The target is DNA-directed RNA polymerase subunit Rpo11 from Nitrososphaerota.

Target sequence: MKAELENYKSNEVNLNVSEDISILYIVQHELLNQKEVEFAGVVLKHQLKEDFSFRIVTKKSKPLDVLHKALQSSSDNAVKVKEMIESEINKEKSAGSA

Starting nanobody, numbered sequentially along the chain: QVQLVESGGGLVQPGGSLRLSCAASGFAISDYATTWVRQAPGKGPEWIATILRSGSTLYDDSTKGRFTISRDNAKNTLYLQMTSLKPEDTALYYCAKGRHKRFFNFYGADYYRGPGTQVTVSS

This is the structural model for those sequences.
Amino acid sequence: MKAELENYKSNEVNLNVSEDISILYIVQHELLNQKEVEFAGVVLKHQLKEDFSFRIVTKKSKPLDVLHKALQSSSDNAVKVKEMIESEINKEKSAGSA
Amino acid sequence: QVQLVESGGGLVQPGGSLRLSCAASGFAISDYATTWVRQAPGKGPEWIATILRSGSTLYDDSTKGRFTISRDNAKNTLYLQMTSLKPEDTALYYCAKGRHKRFFNFYGADYYRGPGTQVTVSS
Repeated sequence: MKAELENYKSNEVNLNVSEDISILYIVQHELLNQKEVEFAGVVLKHQLKEDFSFRIVTKKSKPLDVLHKALQSSSDNAVKVKEMIESEINKEKSAGSA
Repeated sequence: QVQLVESGGGLVQPGGSLRLSCAASGFAISDYATTWVRQAPGKGPEWIATILRSGSTLYDDSTKGRFTISRDNAKNTLYLQMTSLKPEDTALYYCAKGRHKRFFNFYGADYYRGPGTQVTVSS
């Protein structure tokens, strides 16, 4: 996975990402929960190369701070899912032992 | 029902100018980020410009300085002013809006678009 950052303005950033777009959609959904995010858009630049542009515009906050918060929230959600699955696995082991 | 209808396309000589219109109905254009997209034969869709709810504008670098997005909220109409047209600008041009007010994605089918208007730049 490759990601390149381009700063356009104090409230605007573009992230060029090659390969897996699924992470961008996950992060985009977390960005929508922030009032400071005015716009987040994913553009397919080159379908054969899977090159994507991810544009973020904020009201006042620095776009990278908003992005970092969305990344942290996405990571926290993944940990929650992992813990739920581990709990179900442990229940299956306990039921099988009894 | 959401409807988007583009007009203003046609045949134009290199170096010429053209103004595209997108008449919107079923929603207030001022409430959504709205976008111009083009698609040339045999190529994938190419983002051109977006105007945000605030009125701020975003442009792809390839057409920046030659193309200008604008809107008239009273007429519920989006515009694309094109200048210094090149043969490479030949494409079907359409306007689009996402289901969400604050974002737009090409990937997937989660947006509305019109049928488009053809722009042909040829001598």

Nothing here is measured in the lab: the structures and the effects on binding are all computer predictions.

## Round 1: tyrosine at 102

The first mutation changes arginine 102 to tyrosine in the binder's CDR3 loop. Arg102 hydrogen bonds to the backbone of the target's Leu32, Gln34 and Val37, rests against Leu32 and Glu38, and pairs its own backbone with that of Ala40.

The variant is predicted to bind worse, so the starting design remains the parent sequence. Its pose is too uncertain to read contacts from, but tyrosine probably cannot replace arginine's fan of hydrogen bond donors.

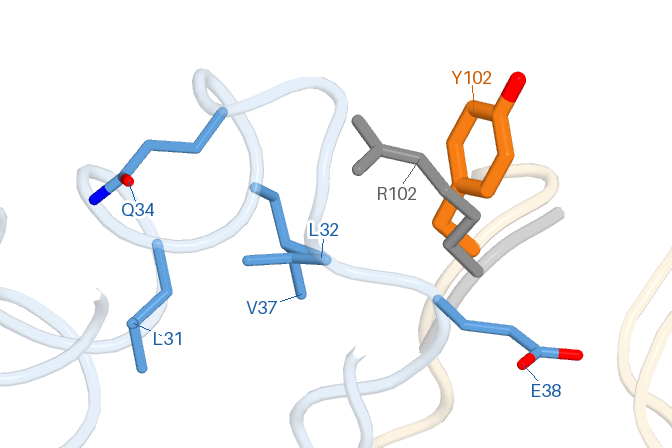
Arginine 102 (gray, the old side chain) to tyrosine (orange, the new one), with the target's Leu32, Gln34, Val37 and Glu38 in blue. These views use one predicted model apiece and draw its polar contacts as dashes; the text counts only contacts that most of the models share.

## Round 2: serine at 103

Next comes phenylalanine 103 to serine, replacing a ring that lies against the target's helix at Gln28 and Leu32.

This design scores above the parent sequence and takes its place. Ser103 still touches Leu32, and the binder's Phe106 gains a backbone hydrogen bond with the target's Leu44. A smaller residue may let the loop settle more closely along the target's strand.

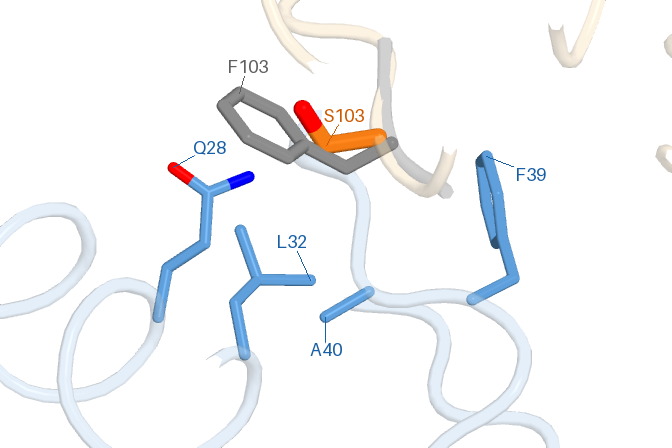
Phenylalanine 103 to serine, near the target's Gln28, Leu32, Phe39 and Ala40.

## Round 3: positions 105 and 106

Asparagine 105 to aspartate arrives with phenylalanine 106 to leucine. On the target, Asn105 touches Tyr25 and hydrogen bonds to Gln28 and the Val42 backbone. Phe106 leans on Val43 and pairs its backbone with Val42 and Leu44.

The pair is predicted to bind better, and both mutations carry forward. Asp105 keeps only the Tyr25 contact, while Leu106 holds on to Val42 and Val43 but loses the Leu44 bond. These contacts don't explain the gain, and this round alone cannot credit either mutation.

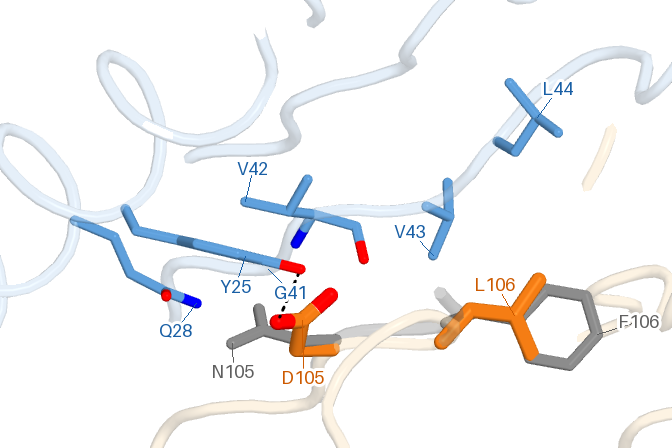
Asparagine 105 to aspartate and phenylalanine 106 to leucine, with the target's Tyr25, Gln28 and Gly41 through Leu44.

## Round 4: glutamine at 104

The binder's Phe104 sits against the target's Phe39 and shares a backbone hydrogen bond with Val42. The mutation is phenylalanine 104 to glutamine.

It scores below the parent sequence. Gln104 keeps the same partners, so the likely cost is in the quality of the contact: a polar amide makes a poorer neighbor for Phe39 than a hydrophobic ring does.

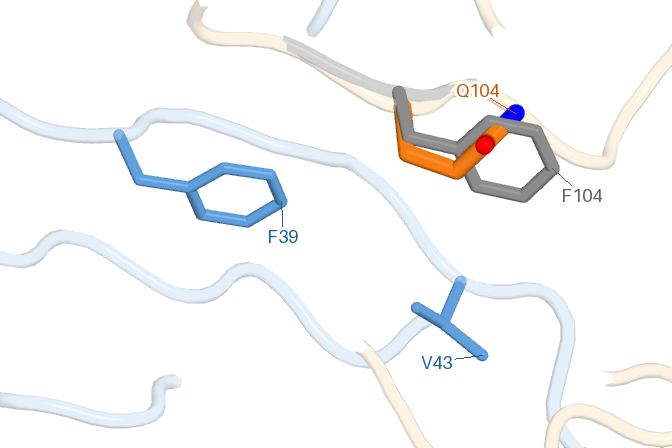
Phenylalanine 104 to glutamine, beside the target's Phe39 and Val43.

## Round 5: glutamate at 102

Arginine 102 to glutamate reverses the charge of the side chain that reaches the target's backbone at Leu32, Gln34 and Val37.

Predicted binding is worse, and arginine stays. Glu102 retains the Glu38 contact and the pairing with Ala40, but the side-chain hydrogen bonds vanish. Glutamate cannot donate to backbone carbonyls, and the target's Glu38 may also repel it.

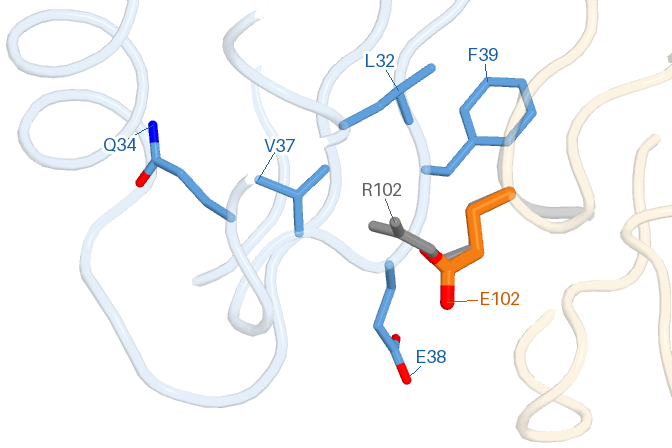
Arginine 102 to glutamate, with the target's Leu32, Gln34, Val37 and Glu38.

## Round 6: positions 52 and 100

This round combines leucine 52 to aspartate in CDR2 with histidine 100 to isoleucine in CDR3. Leu52 nestles among the target's Glu38, Phe39 and Val57, and His100 touches Leu32.

The combination scores far below the parent sequence. Ile100 still meets Leu32, but Asp52 keeps only Phe39, and the binder's Ser54 loses its hydrogen bond to Glu38. A negative charge on a hydrophobic patch beside Glu38 is a plausible culprit, though neither mutation is tested alone.

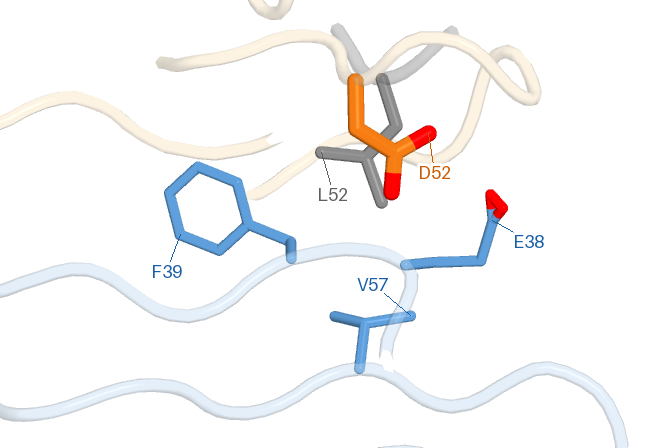
Leucine 52 to aspartate, among the target's Glu38, Phe39 and Val57.

## Round 7: valine at 104

Phenylalanine 104 to valine puts a small hydrophobic residue where the ring meets the target's Phe39 and the backbone pairs with Val42.

The two designs score about the same, and the parent sequence is kept. Val104 still touches Phe39 but loses the Val42 bond, while the binder's Ser103 picks up hydrogen bonds to the target's Gln28 and Ala40 backbone. Set beside glutamine, this suggests that hydrophobic character matters more here than an aromatic ring.

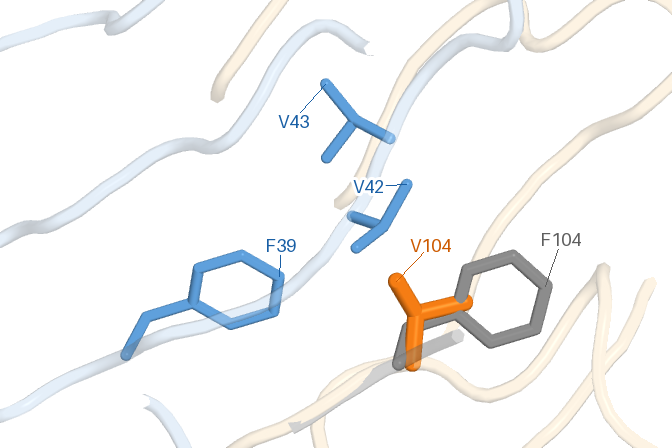
Phenylalanine 104 to valine, with the target's Phe39, Val42 and Val43.

## Round 8: asparagine at 106

Leucine 106 to asparagine alters the residue that lies on the target's Val43 and pairs its backbone with Val42.

The result is predicted to bind worse and is set aside. Asn106 keeps those contacts and even adds Leu44, hydrogen bonding to its backbone, although the binder's Arg102 loses its bond to Gln34. Stripping water from a polar amide may cost more than the new bond repays.

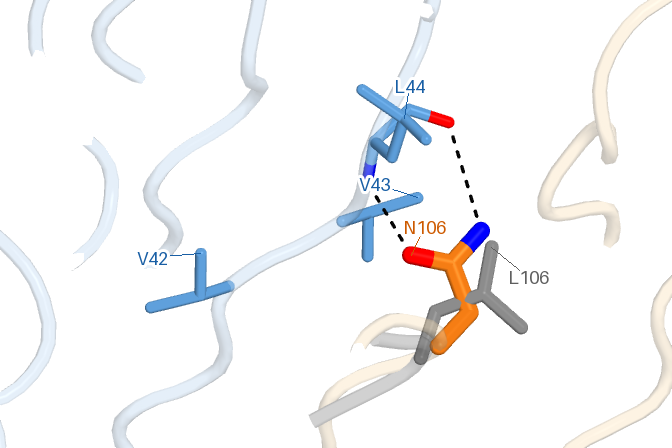
Leucine 106 to asparagine, along the target's Val42, Val43 and Leu44.

## Round 9: asparagine at 105

The binder's Asp105 touches only the target's Tyr25. Changing aspartate 105 to asparagine restores the starting residue while leaving Leu106 in place.

This version scores above the parent sequence and replaces it. Asn105 again hydrogen bonds to Gln28 and the Val42 backbone, probably because its amide offers a donor that aspartate lacks. Leu106 gains a backbone bond with Leu44, and the framework's Asp60 forms a salt bridge with the target's Lys45.

The design now differs from that of round 2 only at 106, so the gain in round 3 appears to have come from leucine, despite the aspartate.

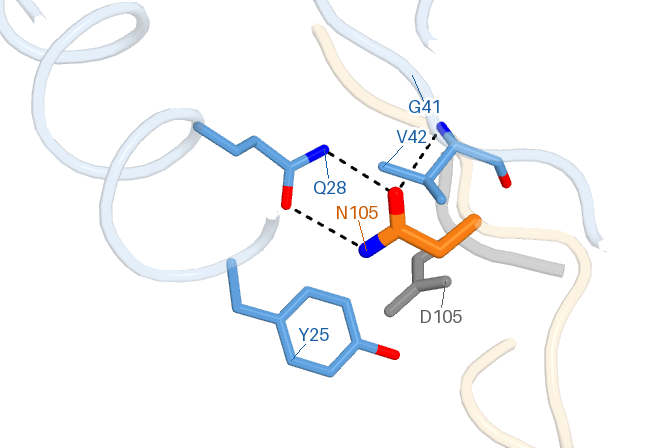
Aspartate 105 to asparagine, with the target's Tyr25, Gln28, Gly41 and Val42.

## Round 10: positions 100 and 106

Here histidine 100 to methionine joins leucine 106 to tyrosine. His100 touches the target's Leu32, while Leu106 covers Val43 and pairs with the backbone of Val42 and Leu44.

Together they are predicted to bind far worse, and neither is kept. Met100 finds no stable partner. Tyr106 shifts from Val43 to Leu44 and loses the backbone bond there, and the Asp60 salt bridge breaks. The larger ring may disturb the strand pairing, but methionine could share the blame.

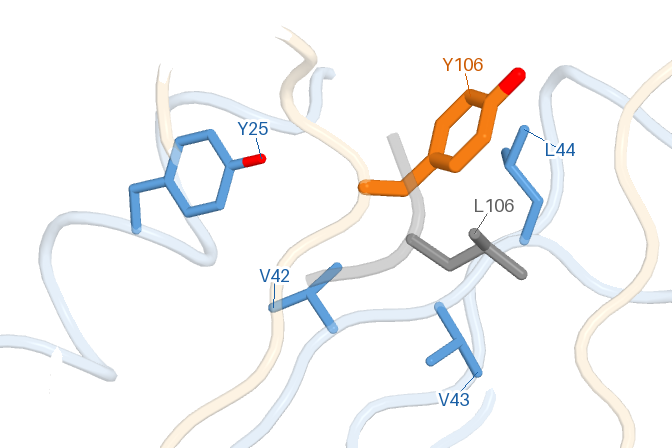
Leucine 106 to tyrosine, near the target's Tyr25, Val42, Val43 and Leu44.

## Round 11: glycine at 100

Histidine 100 to glycine removes a side chain that rests on the target's Leu32.

Predicted binding is essentially unchanged, and histidine stays. Gly100 makes no lasting contact with the target, which suggests that the histidine's contact contributes little.

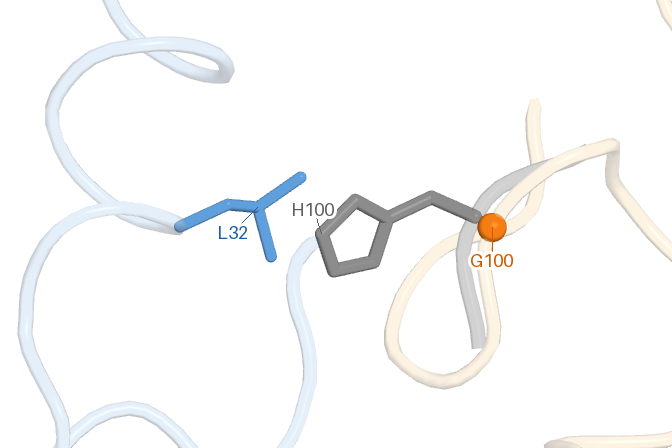
Histidine 100 to glycine, beside the target's Leu32.

## Round 12: leucine at 100

At the same spot, histidine 100 to leucine offers the target's Leu32 a hydrophobic neighbor in place of the histidine ring.

The variant scores about level with the parent sequence, which is retained. Leu100 only grazes Leu32, and the binder's Ser103 loses touch with that residue. Position 100 seems to tolerate quite different side chains.

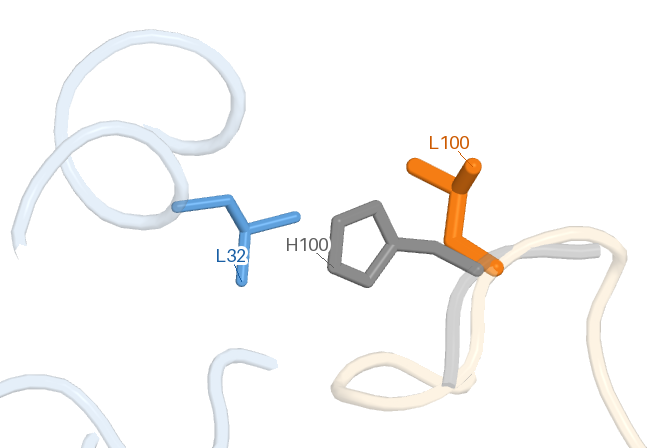
Histidine 100 to leucine, next to the target's Leu32.

## Round 13: positions 54 and 107

Serine 54 to tyrosine in CDR2 is paired with tyrosine 107 to leucine in CDR3. Ser54 hydrogen bonds to the target's Glu38, and Tyr107 lies against Ile21, Leu44 and Phe52.

This design scores below the parent sequence. Tyr54 touches Glu38 without the hydrogen bond, Leu107 trades Phe52 for Tyr25, and the Asp60 salt bridge disappears. Either the lost polar bonds or leucine's shorter reach could be responsible.

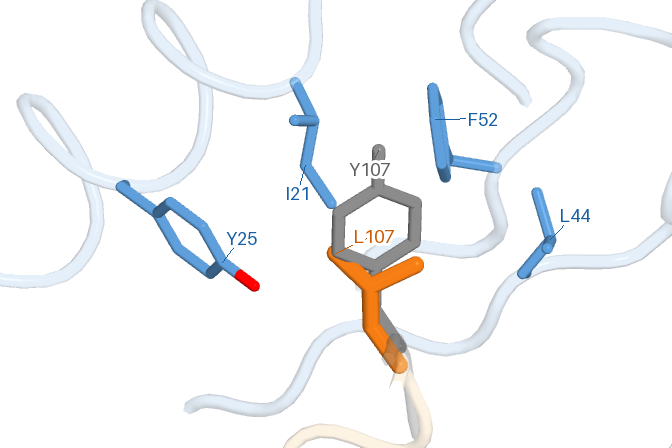
Tyrosine 107 to leucine, among the target's Ile21, Tyr25, Leu44 and Phe52.

## Round 14: positions 104 and 106

The mutations are phenylalanine 104 to histidine and leucine 106 to valine. The old side chains cover the target's Phe39 and Val43 respectively. Both residues pair with the Val42 backbone, and Leu106 also pairs with Leu44.

The variant falls far below the parent sequence in predicted binding. His104 merely brushes the strand from Phe39 to Val42, and Val106 keeps Val42 and Val43 but loses Leu44. Loosening the strand pairing at both positions may explain the size of the drop, though their shares can't be separated.

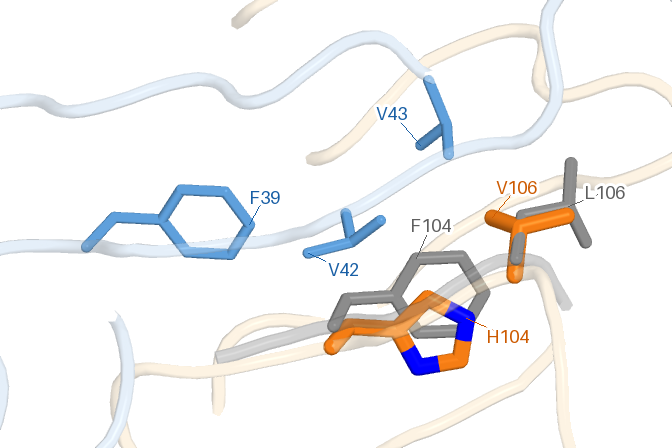
Phenylalanine 104 to histidine and leucine 106 to valine, with the target's Phe39, Val42 and Val43.

## Round 15: threonine at 102

Arginine 102 to threonine places a short, neutral side chain where arginine bonds to the target's backbone at Leu32, Gln34 and Val37.

It is predicted to bind worse and is dropped. Like glutamate, Thr102 keeps only the Glu38 contact and the Ala40 pairing. Since a neutral residue also loses ground, arginine's reach and donors probably matter apart from any charge repulsion.

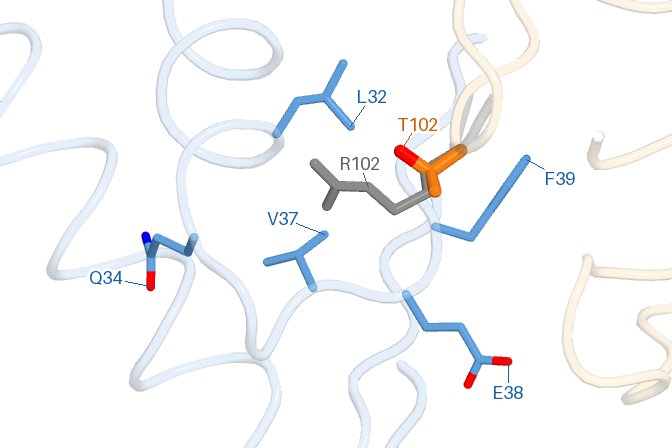
Arginine 102 to threonine, with the target's Leu32, Gln34, Val37 and Glu38.

## Round 16: tryptophan at 106

Leucine 106 to tryptophan enlarges the residue that sits on the target's Val43, between backbone bonds to Val42 and Leu44.

Tryptophan scores below leucine. Trp106 keeps only the Val42 bond, and the binder also loses the Asp60 salt bridge and Arg102's bond to Gln34. The bulky ring likely pushes the binder out of its close fit.

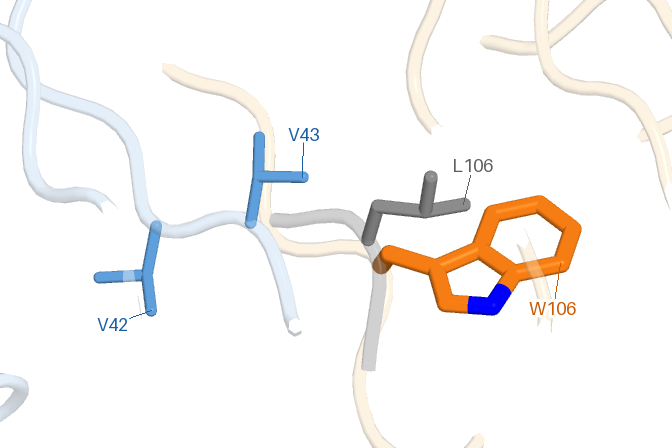
Leucine 106 to tryptophan, beside the target's Val42 and Val43.

## What this target wants

The best design is the one from round 9: QVQLVESGGGLVQPGGSLRLSCAASGFAISDYATTWVRQAPGKGPEWIATILRSGSTLYDDSTKGRFTISRDNAKNTLYLQMTSLKPEDTALYYCAKGRHKRSFNLYGADYYRGPGTQVTVSS

It carries phenylalanine 103 to serine and phenylalanine 106 to leucine, and is predicted to bind far better than the starting nanobody.

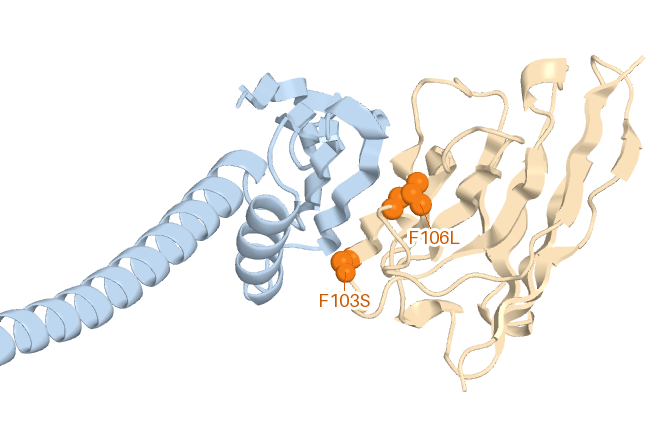
The final complex, with the target in pale blue, the binder in pale orange, and the changed side chains Ser103 and Leu106 as orange spheres.

The predictions favor a CDR3 that runs along the target's strand, pairing backbone to backbone with Ala40, Val42 and Leu44. Its key polar residues are hydrogen bond donors. Arginine at 102 reaches the target's backbone around Leu32 to Val37 and outscores tyrosine, glutamate and threonine. Asparagine at 105 links Gln28 and Val42 and outscores aspartate.

Around them, size and polarity both seem to count. Small serine is preferred to phenylalanine at 103. Position 104 suits a hydrophobic residue against the target's Phe39, either phenylalanine or valine. At 106, leucine on Val43 does better than polar asparagine or bulkier phenylalanine and tryptophan. Position 100 appears to matter little.

The evidence for Leu52, Ser54 and Tyr107 comes only from paired mutations, but it favors keeping them: hydrophobic cover for the target's Phe39 and Val57, a hydrogen bond to Glu38, and a ring reaching Phe52. Overall, the predictions argue against negative charge near Glu38, polar side chains at 104 and 106, and large rings at 103 and 106.